# Recognition of a Marinimicrobia carrier domain-containing protein by an antibody Fv

The target was a carrier domain-containing protein from Candidatus Marinimicrobia, possibly a single domain of it: MNVLEFIQNMLNDIFPEGEYDGSATFQDLIDGDIDELTLTHFLYAIELEYKVNLPETLTDNPDMVLNDFAKEVEKLSPSDDPMFRYNLLKTVSDEIAACYFDEDFTEE

The starting antibody Fv: VH: EVQLVESGGGLVQPKGSLKLSCATSGFFFIMRAMHWVRQAPGKDLEWVARIADDFFGYATYYAASVKDRITISRDDSQSMLYLEMNSLRSEDTAMYYCVREHLIKGERWLDFWGQGTTLTVSS VL: EIQMTQTTSSLSASLGDRVTISCRASQDISNYLNWYQQQPDGAVKLLIYYASNLHSGVPSRFSGSGSGTDYSLTITNLEQEDIATYFCQQSRRMPWTFGGGTKLEIK

The predicted pose of the binder on its target:
Amino acid sequence: MNVLEFIQNMLNDIFPEGEYDGSATFQDLIDGDIDELTLTHFLYAIELEYKVNLPETLTDNPDMVLNDFAKEVEKLSPSDDPMFRYNLLKTVSDEIAACYFDEDFTEE
Amino acid sequence: EVQLVESGGGLVQPKGSLKLSCATSGFFFIMRAMHWVRQAPGKDLEWVARIADDFFGYATYYAASVKDRITISRDDSQSMLYLEMNSLRSEDTAMYYCVREHLIKGERWLDFWGQGTTLTVSS
Amino acid sequence: EIQMTQTTSSLSASLGDRVTISCRASQDISNYLNWYQQQPDGAVKLLIYYASNLHSGVPSRFSGSGSGTDYSLTITNLEQEDIATYFCQQSRRMPWTFGGGTKLEIK
Repeated sequence: MNVLEFIQNMLNDIFPEGEYDGSATFQDLIDGDIDELTLTHFLYAIELEYKVNLPETLTDNPDMVLNDFAKEVEKLSPSDDPMFRYNLLKTVSDEIAACYFDEDFTEE
Repeated sequence: EVQLVESGGGLVQPKGSLKLSCATSGFFFIMRAMHWVRQAPGKDLEWVARIADDFFGYATYYAASVKDRITISRDDSQSMLYLEMNSLRSEDTAMYYCVREHLIKGERWLDFWGQGTTLTVSS
Repeated sequence: EIQMTQTTSSLSASLGDRVTISCRASQDISNYLNWYQQQPDGAVKLLIYYASNLHSGVPSRFSGSGSGTDYSLTITNLEQEDIATYFCQQSRRMPWTFGGGTKLEIK
């Protein structure tokens, strides 16, 4: 599955009523009710699938067009290191858990 | 189309062990928290366990009735959910459902259910 | 742990009827109340989430209402396919807990 197809299939899973194609921007996704954490979650899934670290120049650009984003991801060199750690979540996992789970999901 | 297919149920003696599996397809498993819910014959539905996805650190949560006897786990490369059960008791006899959690943060419901697999613990 | 009570375990009604199924929580659950339909073969699907929101693909004859500790599921214009057991479930606090179910039968 090429990168653009992967992205479109994820968007259809998340927003089955939405019709996003390769001309959509990251800002169009946010305007379409995808909050910034959901977008970060989406970008993390791409890092997992393709075993890449996404540079901030690709992820911190609200005008980034999905087709162009997909082409840039295809240029990245996948890691073959079995201990590979993904850039987007190196420092965020504990903070995300604290923000998105209230005390009801946490064991005391 | 979304599919959740449980397997691995059967007849087990008390204090035995069993591992249930759930094969998933038609959605992005790597972005979903997953649950096991069970129903003993003629009884209420009972939530059993939850596992978050990798984004949320694979955090696990267990019902008090099963804590320390049950392990929920997942294999994202195969889109599989598991429930390993040890020290089985007669009260663990039930239909076990693989269940998908809704994706969006702050929204808390179980939006897709498998058909279930039956575990029977003999006396 | 929050207890969910459905005092009516079985309900008989005629095709075309309006029925209401009640659910009570042991403490305030702030509309974190969901309704599920279980078919006679055991298949389960989501009907209503967050007390009153209709899940995609569910017929509009289903509706949910309530707040605080008291919630209801209403089915209007009953059809044969509505023969099922209906469960409420709170998702305010882990462990998520279910009501005992209300089995709907046609007279």

Antibody residues are marked VH or VL and numbered sequentially along each chain; unmarked residues belong to the target. All structures and binding outcomes here were predicted computationally, not measured.

The site was largely helical. At the start, CDR-H1 lay against Phe6, Asn9, Met10, Asp13 and Ile14, and CDR-H2 against the helical face bearing Leu37, His41 and Tyr44. CDR-H3 and CDR-L3 reached the aromatic, acidic stretch near the target's C-terminus. Each round was compared with the baseline, the best design up to that point.

## Round 1. VH Met31

The first replacement was VH methionine 31 to leucine, in CDR-H1, where the methionine packed against Met10, Ile14, His41 and Ala45. It was expected to reduce affinity greatly and was dropped. No reliable pose emerged. Leucine is also hydrophobic, but it is shorter and branched, and may have fitted poorly where a flexible chain had reached between helices.

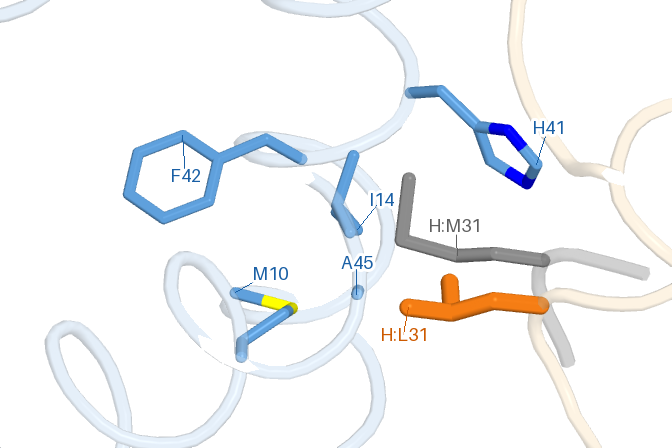
VH methionine 31 to leucine beside Met10, Ile14, His41 and Ala45, with the old side chain gray, the new one orange and target residues blue. Only one of the repeated predictions is pictured each time, with dashes for its possible hydrogen bonds; the text counts only contacts that most of the models share.

## Round 2. VH Phe28 and Met31

VH phenylalanine 28 to valine was combined with VH methionine 31 to leucine. VH Phe28, also in CDR-H1, rested on Phe6, Asn9, Met10 and Asp13, with a backbone hydrogen bond to Asp13. The pair ranked far below the baseline, and its placement was uncertain. The leucine alone had done similar damage, so little could be concluded about the valine.

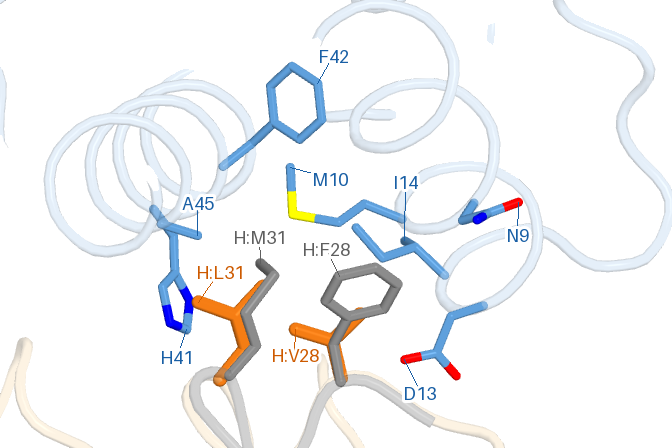
VH phenylalanine 28 to valine and methionine 31 to leucine, laid onto the earlier pose near Asn9, Met10, Asp13 and His41.

## Round 3. VH Met31 and Ala59

Next, VH methionine 31 to leucine was joined by VH alanine 59 to glutamate, at a CDR-H2 position without steady target contact. The combination was computed to be unfavorable and was discarded. Again no convincing complex formed, with the leucine the likeliest cause.

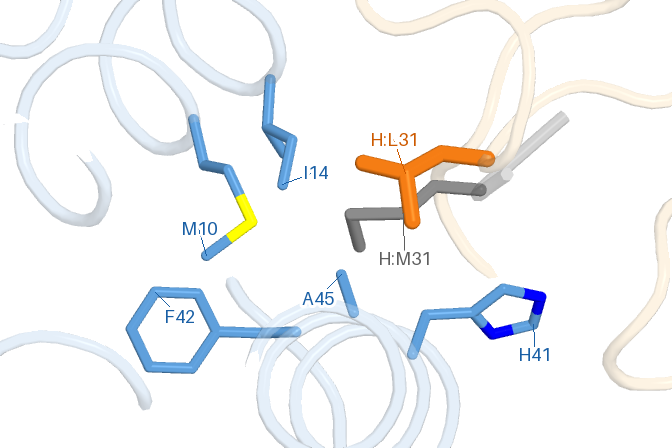
VH methionine 31 to leucine among Met10, Ile14, His41, Phe42 and Ala45.

## Round 4. VH Ala59

VH alanine 59 to glutamate was then tried alone, again replacing a residue clear of the target. Predicted affinity was about unchanged, and the baseline stood. The glutamate only grazed Phe101, while VH Phe55 lost contact with Leu89. The position apparently had room for a longer, charged side chain but offered it little.

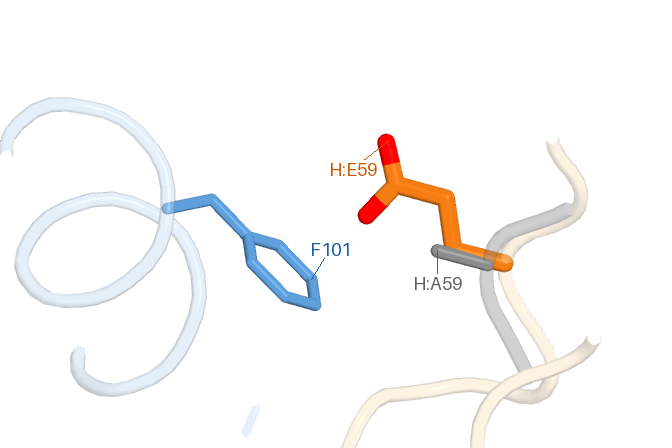
VH alanine 59 to glutamate near Phe101.

## Round 5. VH Phe55 and VL Arg92

This round paired VH phenylalanine 55 to leucine with VL arginine 92 to histidine. VH Phe55, in CDR-H2, packed against Leu37, Thr40, His41, Tyr44 and Leu89, whereas VL Arg92, in CDR-L3, merely brushed Asp104. A large reduction in affinity was expected, and neither replacement was kept. The variant could not be placed reliably; the phenylalanine's broader contacts made its loss the stronger suspect.

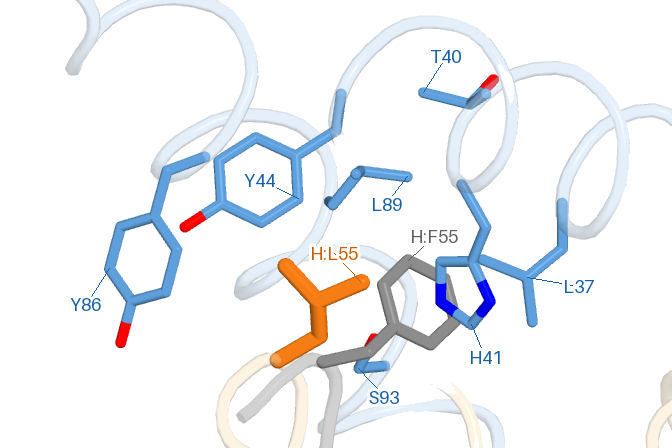
VH phenylalanine 55 to leucine beside Leu37, Thr40, His41, Tyr44 and Leu89.

## Round 6. VH Phe55

VH phenylalanine 55 to leucine was examined by itself, at the same patch around His41 and Tyr44. It ranked far lower than the baseline, also without a dependable pose. This replacement was thus enough to account for the previous result. Leucine probably could not reproduce the broad, flat surface that the ring presented to its neighbors.

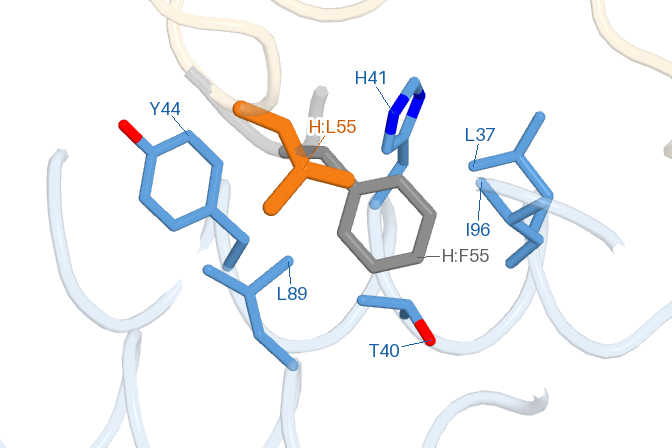
VH phenylalanine 55 to leucine with Leu37, Thr40, His41, Tyr44 and Ile96.

## Round 7. VH Phe28 and Ala59

VH phenylalanine 28 to valine, at the contact with Phe6 through Asp13, was combined with VH alanine 59 to glutamate, which lay off the target. Together they were expected to enhance affinity, and both entered the baseline.

VH Val28 kept the packing on Phe6, Asn9 and Met10 and the backbone bond to Asp13, while VH Glu59 made no steady contact. Elsewhere, VH Met31 lost Ile14, VH Phe55 lost Leu89 and VH Phe56 lost Tyr100. A compact hydrophobic residue evidently sufficed at VH position 28, but the contacts did not explain the gain. Although the glutamate had been neutral alone, the valine was never tested singly, so the credit belongs to the pair.

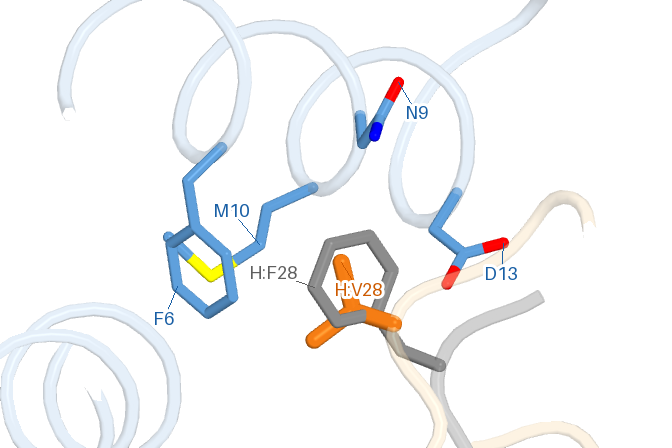
VH phenylalanine 28 to valine against Phe6, Asn9, Met10 and Asp13.

## Round 8. VH Asp54

The replacement was VH aspartate 54 to arginine. This CDR-H2 aspartate hydrogen-bonded to Tyr44 and lay against Tyr44 and Leu48. The change was computed to be strongly unfavorable and was set aside, having yielded no trustworthy pose. Arginine reversed the charge and added bulk where a short acceptor seemed to suit the tyrosine hydroxyl.

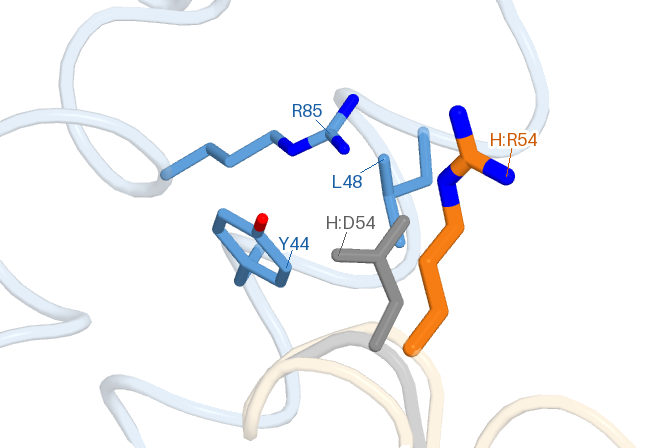
VH aspartate 54 to arginine, laid onto the earlier pose beside Tyr44, Leu48 and Arg85.

## Round 9. VH Asp54

VH aspartate 54 to glutamine altered the same contact with Tyr44 and Leu48. This variant ranked far lower too, and its binding mode was unresolved. Glutamine can accept hydrogen bonds, so polarity alone appeared insufficient. Both results suggested a need for aspartate's short reach, its negative charge, or both.

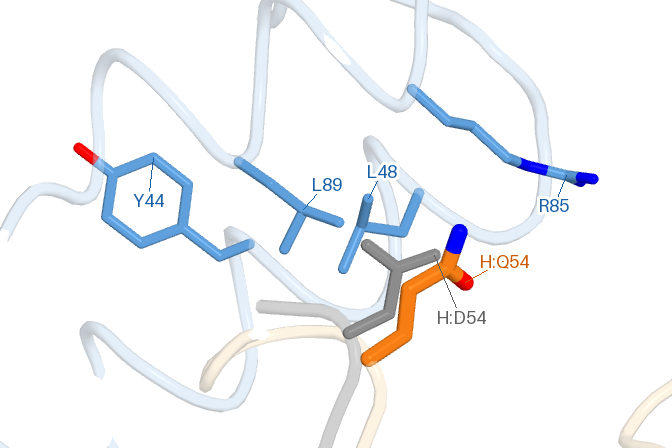
VH aspartate 54 to glutamine near Tyr44, Leu48, Arg85 and Leu89.

## Round 10. VH Asp53 and Phe56

VH aspartate 53 to glutamate accompanied VH phenylalanine 56 to isoleucine, both in CDR-H2. The aspartate hydrogen-bonded to His41, and the phenylalanine lightly touched Leu37, His41 and Leu89. Affinity was expected to fall sharply, so the baseline stayed. No firm pose was found. A longer acid may have misaligned the bond to His41, or the ring may have supported the loop; the effects could not be separated.

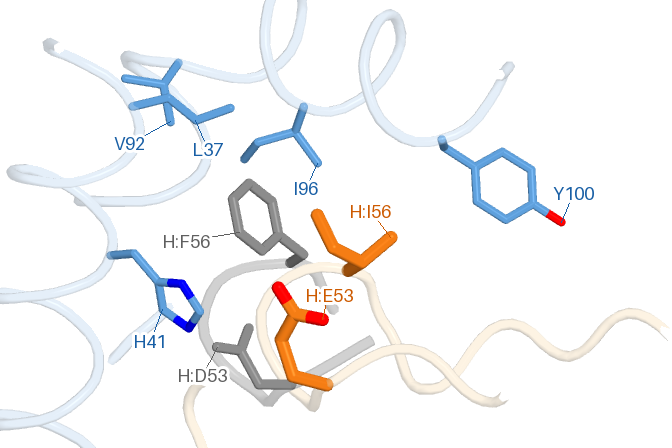
VH aspartate 53 to glutamate and phenylalanine 56 to isoleucine near Leu37, His41, Ile96 and Tyr100.

## Round 11. VH Arg50 and Arg108

VH arginine 50 to glutamine was made together with VH arginine 108 to glutamine. The former arginine, in CDR-H2, grazed Phe101; the latter, in CDR-H3, had no steady contact in this baseline. The variant ranked lower and was not retained.

Neither glutamine engaged the target, and the pose shifted. VH Asp54 gained packing on Arg85 and VH Phe55 on Ile96, while VH Tyr61 and VL Met94 left Phe105. Removing positive charge opposite an acidic target may have contributed, but neither replacement could be singled out.

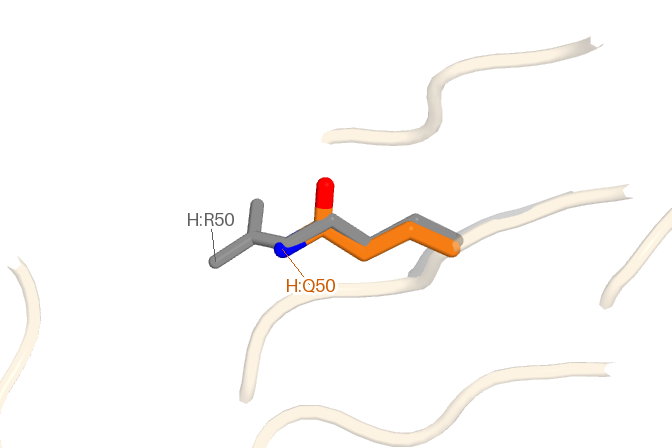
VH arginine 50 to glutamine, with the old binder laid onto the new pose and no target residue close enough to be drawn.

## Round 12. VH Phe55

VH phenylalanine 55 to tryptophan enlarged the ring lying on Leu37, Thr40, His41 and Tyr44. The computed effect was strongly unfavorable, and the phenylalanine remained. The complex had no well-defined pose. Since both a smaller aliphatic residue and a larger aromatic one had fared badly, the patch seemed selective for shape and size.

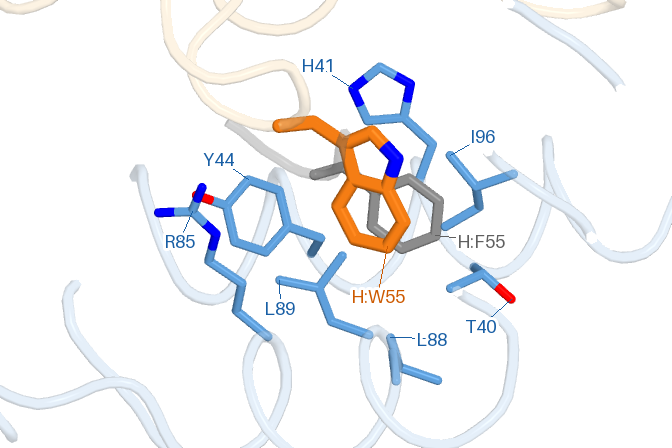
VH phenylalanine 55 to tryptophan among Thr40, His41, Tyr44, Leu89 and Ile96.

## Round 13. VH Arg50

VH arginine 50 to isoleucine replaced the side chain that skimmed Phe101. It ranked higher and became part of the baseline.

VH Ile50 packed on Tyr100 and Phe101. The pose shifted, bringing VH Ala52 and VH Phe56 onto Tyr100 and giving VH Phe55 a backbone hydrogen bond to Ser93. VH Tyr61 and VL Met94 left Phe105, as in round 11, so that loss alone did not decide either outcome. A nonpolar side chain probably suited the aromatic patch better than arginine or glutamine.

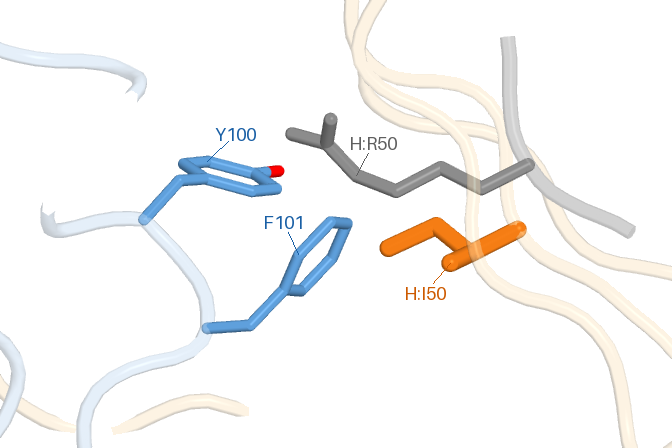
VH arginine 50 to isoleucine beside Tyr100 and Phe101.

## Round 14. VH Glu107

In CDR-H3, VH glutamate 107 to lysine changed a residue that made only glancing contact with Thr106. The replacement was expected to enhance affinity and was carried forward.

VH Lys107 formed a salt bridge with Glu108. VH Met31 gained Phe42, VH Phe55 gained Ile96, and VH Arg32 hydrogen-bonded to the Asp13 backbone. Meanwhile VH Leu103 lost Ile14, and VH Ile104 lost Tyr100 and Phe105. The charge reversal plausibly turned repulsion from the acidic tail into attraction.

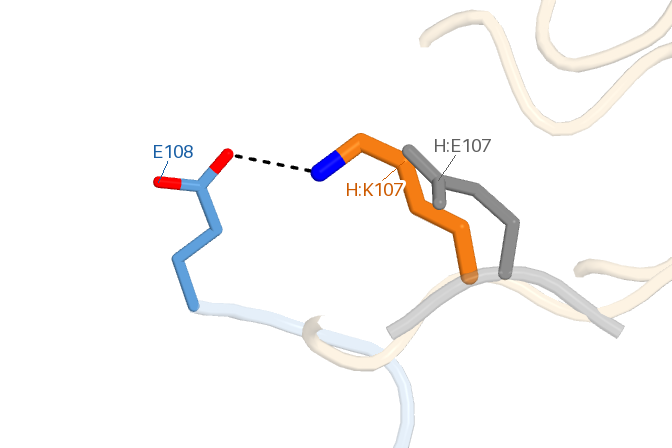
VH glutamate 107 to lysine opposite Glu108.

## Round 15. VH Arg32

VH arginine 32 to leucine replaced the CDR-H1 residue that hydrogen-bonded to the Asp13 backbone. The design ranked far lower, and the arginine was kept. Leucine, whose side chain cannot donate a hydrogen bond, made no steady contact. VH Tyr61 also lost Phe101, and VH Lys105 lost its packing and backbone bond with Asp35, suggesting that the arginine helped seat the wider interface.

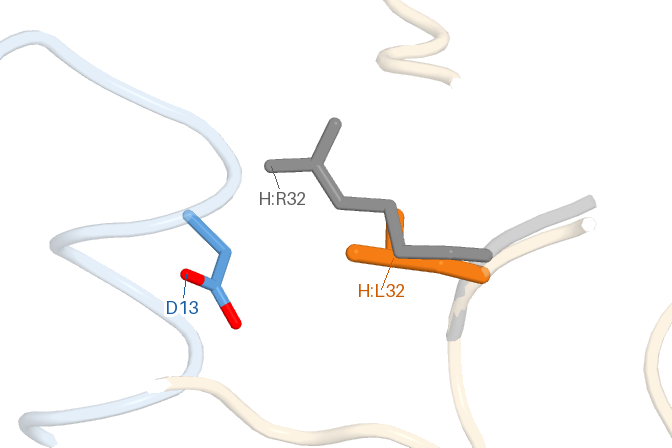
VH arginine 32 to leucine near Asp13.

## Round 16. VL Arg93

VL arginine 93 to lysine concerned a CDR-L3 residue that packed on Glu103 and formed a salt bridge with it. The variant ranked about level with the baseline and was not adopted. Lysine preserved the packing but not the bridge. That ion pair perhaps contributed little, or the retained positive charge was enough.

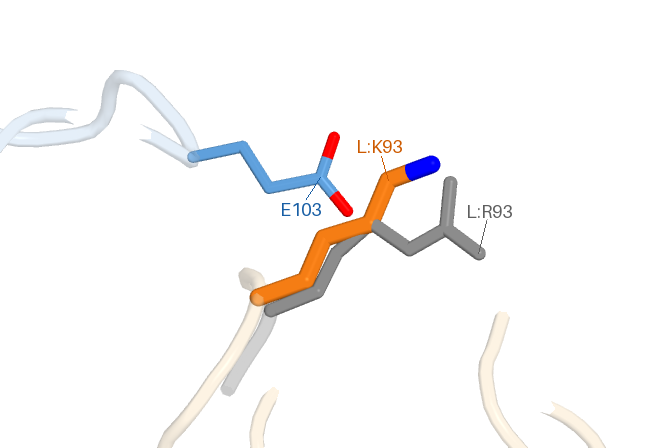
VL arginine 93 to lysine beside Glu103.

## Round 17. VH Gly26 and Asp53

VH glycine 26 to histidine was paired with VH aspartate 53 to phenylalanine. The CDR-H1 glycine had no steady target contact, while the aspartate hydrogen-bonded to His41. The pair was computed to be highly unfavorable and was dropped, with no credible pose obtained. Phenylalanine could not supply the bond to His41, though losing glycine's backbone freedom may also have mattered.

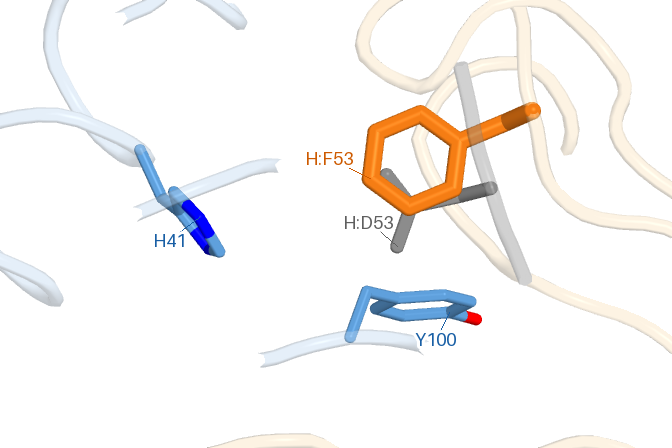
VH aspartate 53 to phenylalanine near His41 and Tyr100.

## The resulting design

The best design came from round 14. It carried VH phenylalanine 28 to valine, arginine 50 to isoleucine, alanine 59 to glutamate and glutamate 107 to lysine. It ranked far higher than the start, and its interface was predicted with confidence.

Its sequences were: VH: EVQLVESGGGLVQPKGSLKLSCATSGFVFIMRAMHWVRQAPGKDLEWVAIIADDFFGYETYYAASVKDRITISRDDSQSMLYLEMNSLRSEDTAMYYCVREHLIKGKRWLDFWGQGTTLTVSS VL: EIQMTQTTSSLSASLGDRVTISCRASQDISNYLNWYQQQPDGAVKLLIYYASNLHSGVPSRFSGSGSGTDYSLTITNLEQEDIATYFCQQSRRMPWTFGGGTKLEIK

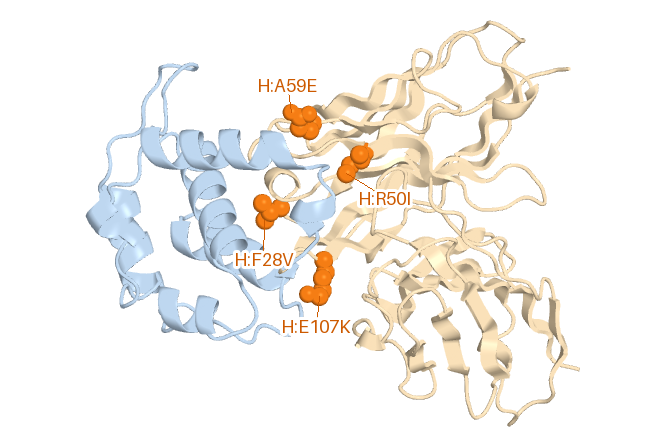
The whole final complex, with the target pale blue, the binder pale orange and the side chains that differ from the start as orange spheres.

## What the target asks of a binder

At the helical face around His41 and Tyr44, the predictions favored a close fit: flexible VH Met31 reaching Met10, Phe42 and Ala45, the ring of VH Phe55 lying across Leu37 to Tyr44, and short, acidic VH Asp54 bonding to Tyr44. VH Asp53, bonded to His41, also appeared worth keeping, although it was changed only alongside other residues. Near Asp13, they favored the hydrogen-bond donor VH Arg32, while a small hydrophobic residue sufficed at VH position 28.

Toward the C-terminus, the predictions favored nonpolar VH Ile50 against Tyr100 and Phe101, and positively charged VH Lys107 opposite Glu108. VL Arg92 and VL Arg93 paired with Glu107 and Glu103, and lysine was tolerated at VL position 93.

They disfavored leucine at VH positions 31, 32 and 55, tryptophan at VH position 55, and arginine or glutamine at VH position 54. Even similar side chains were poorly tolerated at the closely fitted helical contacts, whereas the single replacements predicted to help were at residues that had scarcely reached the target.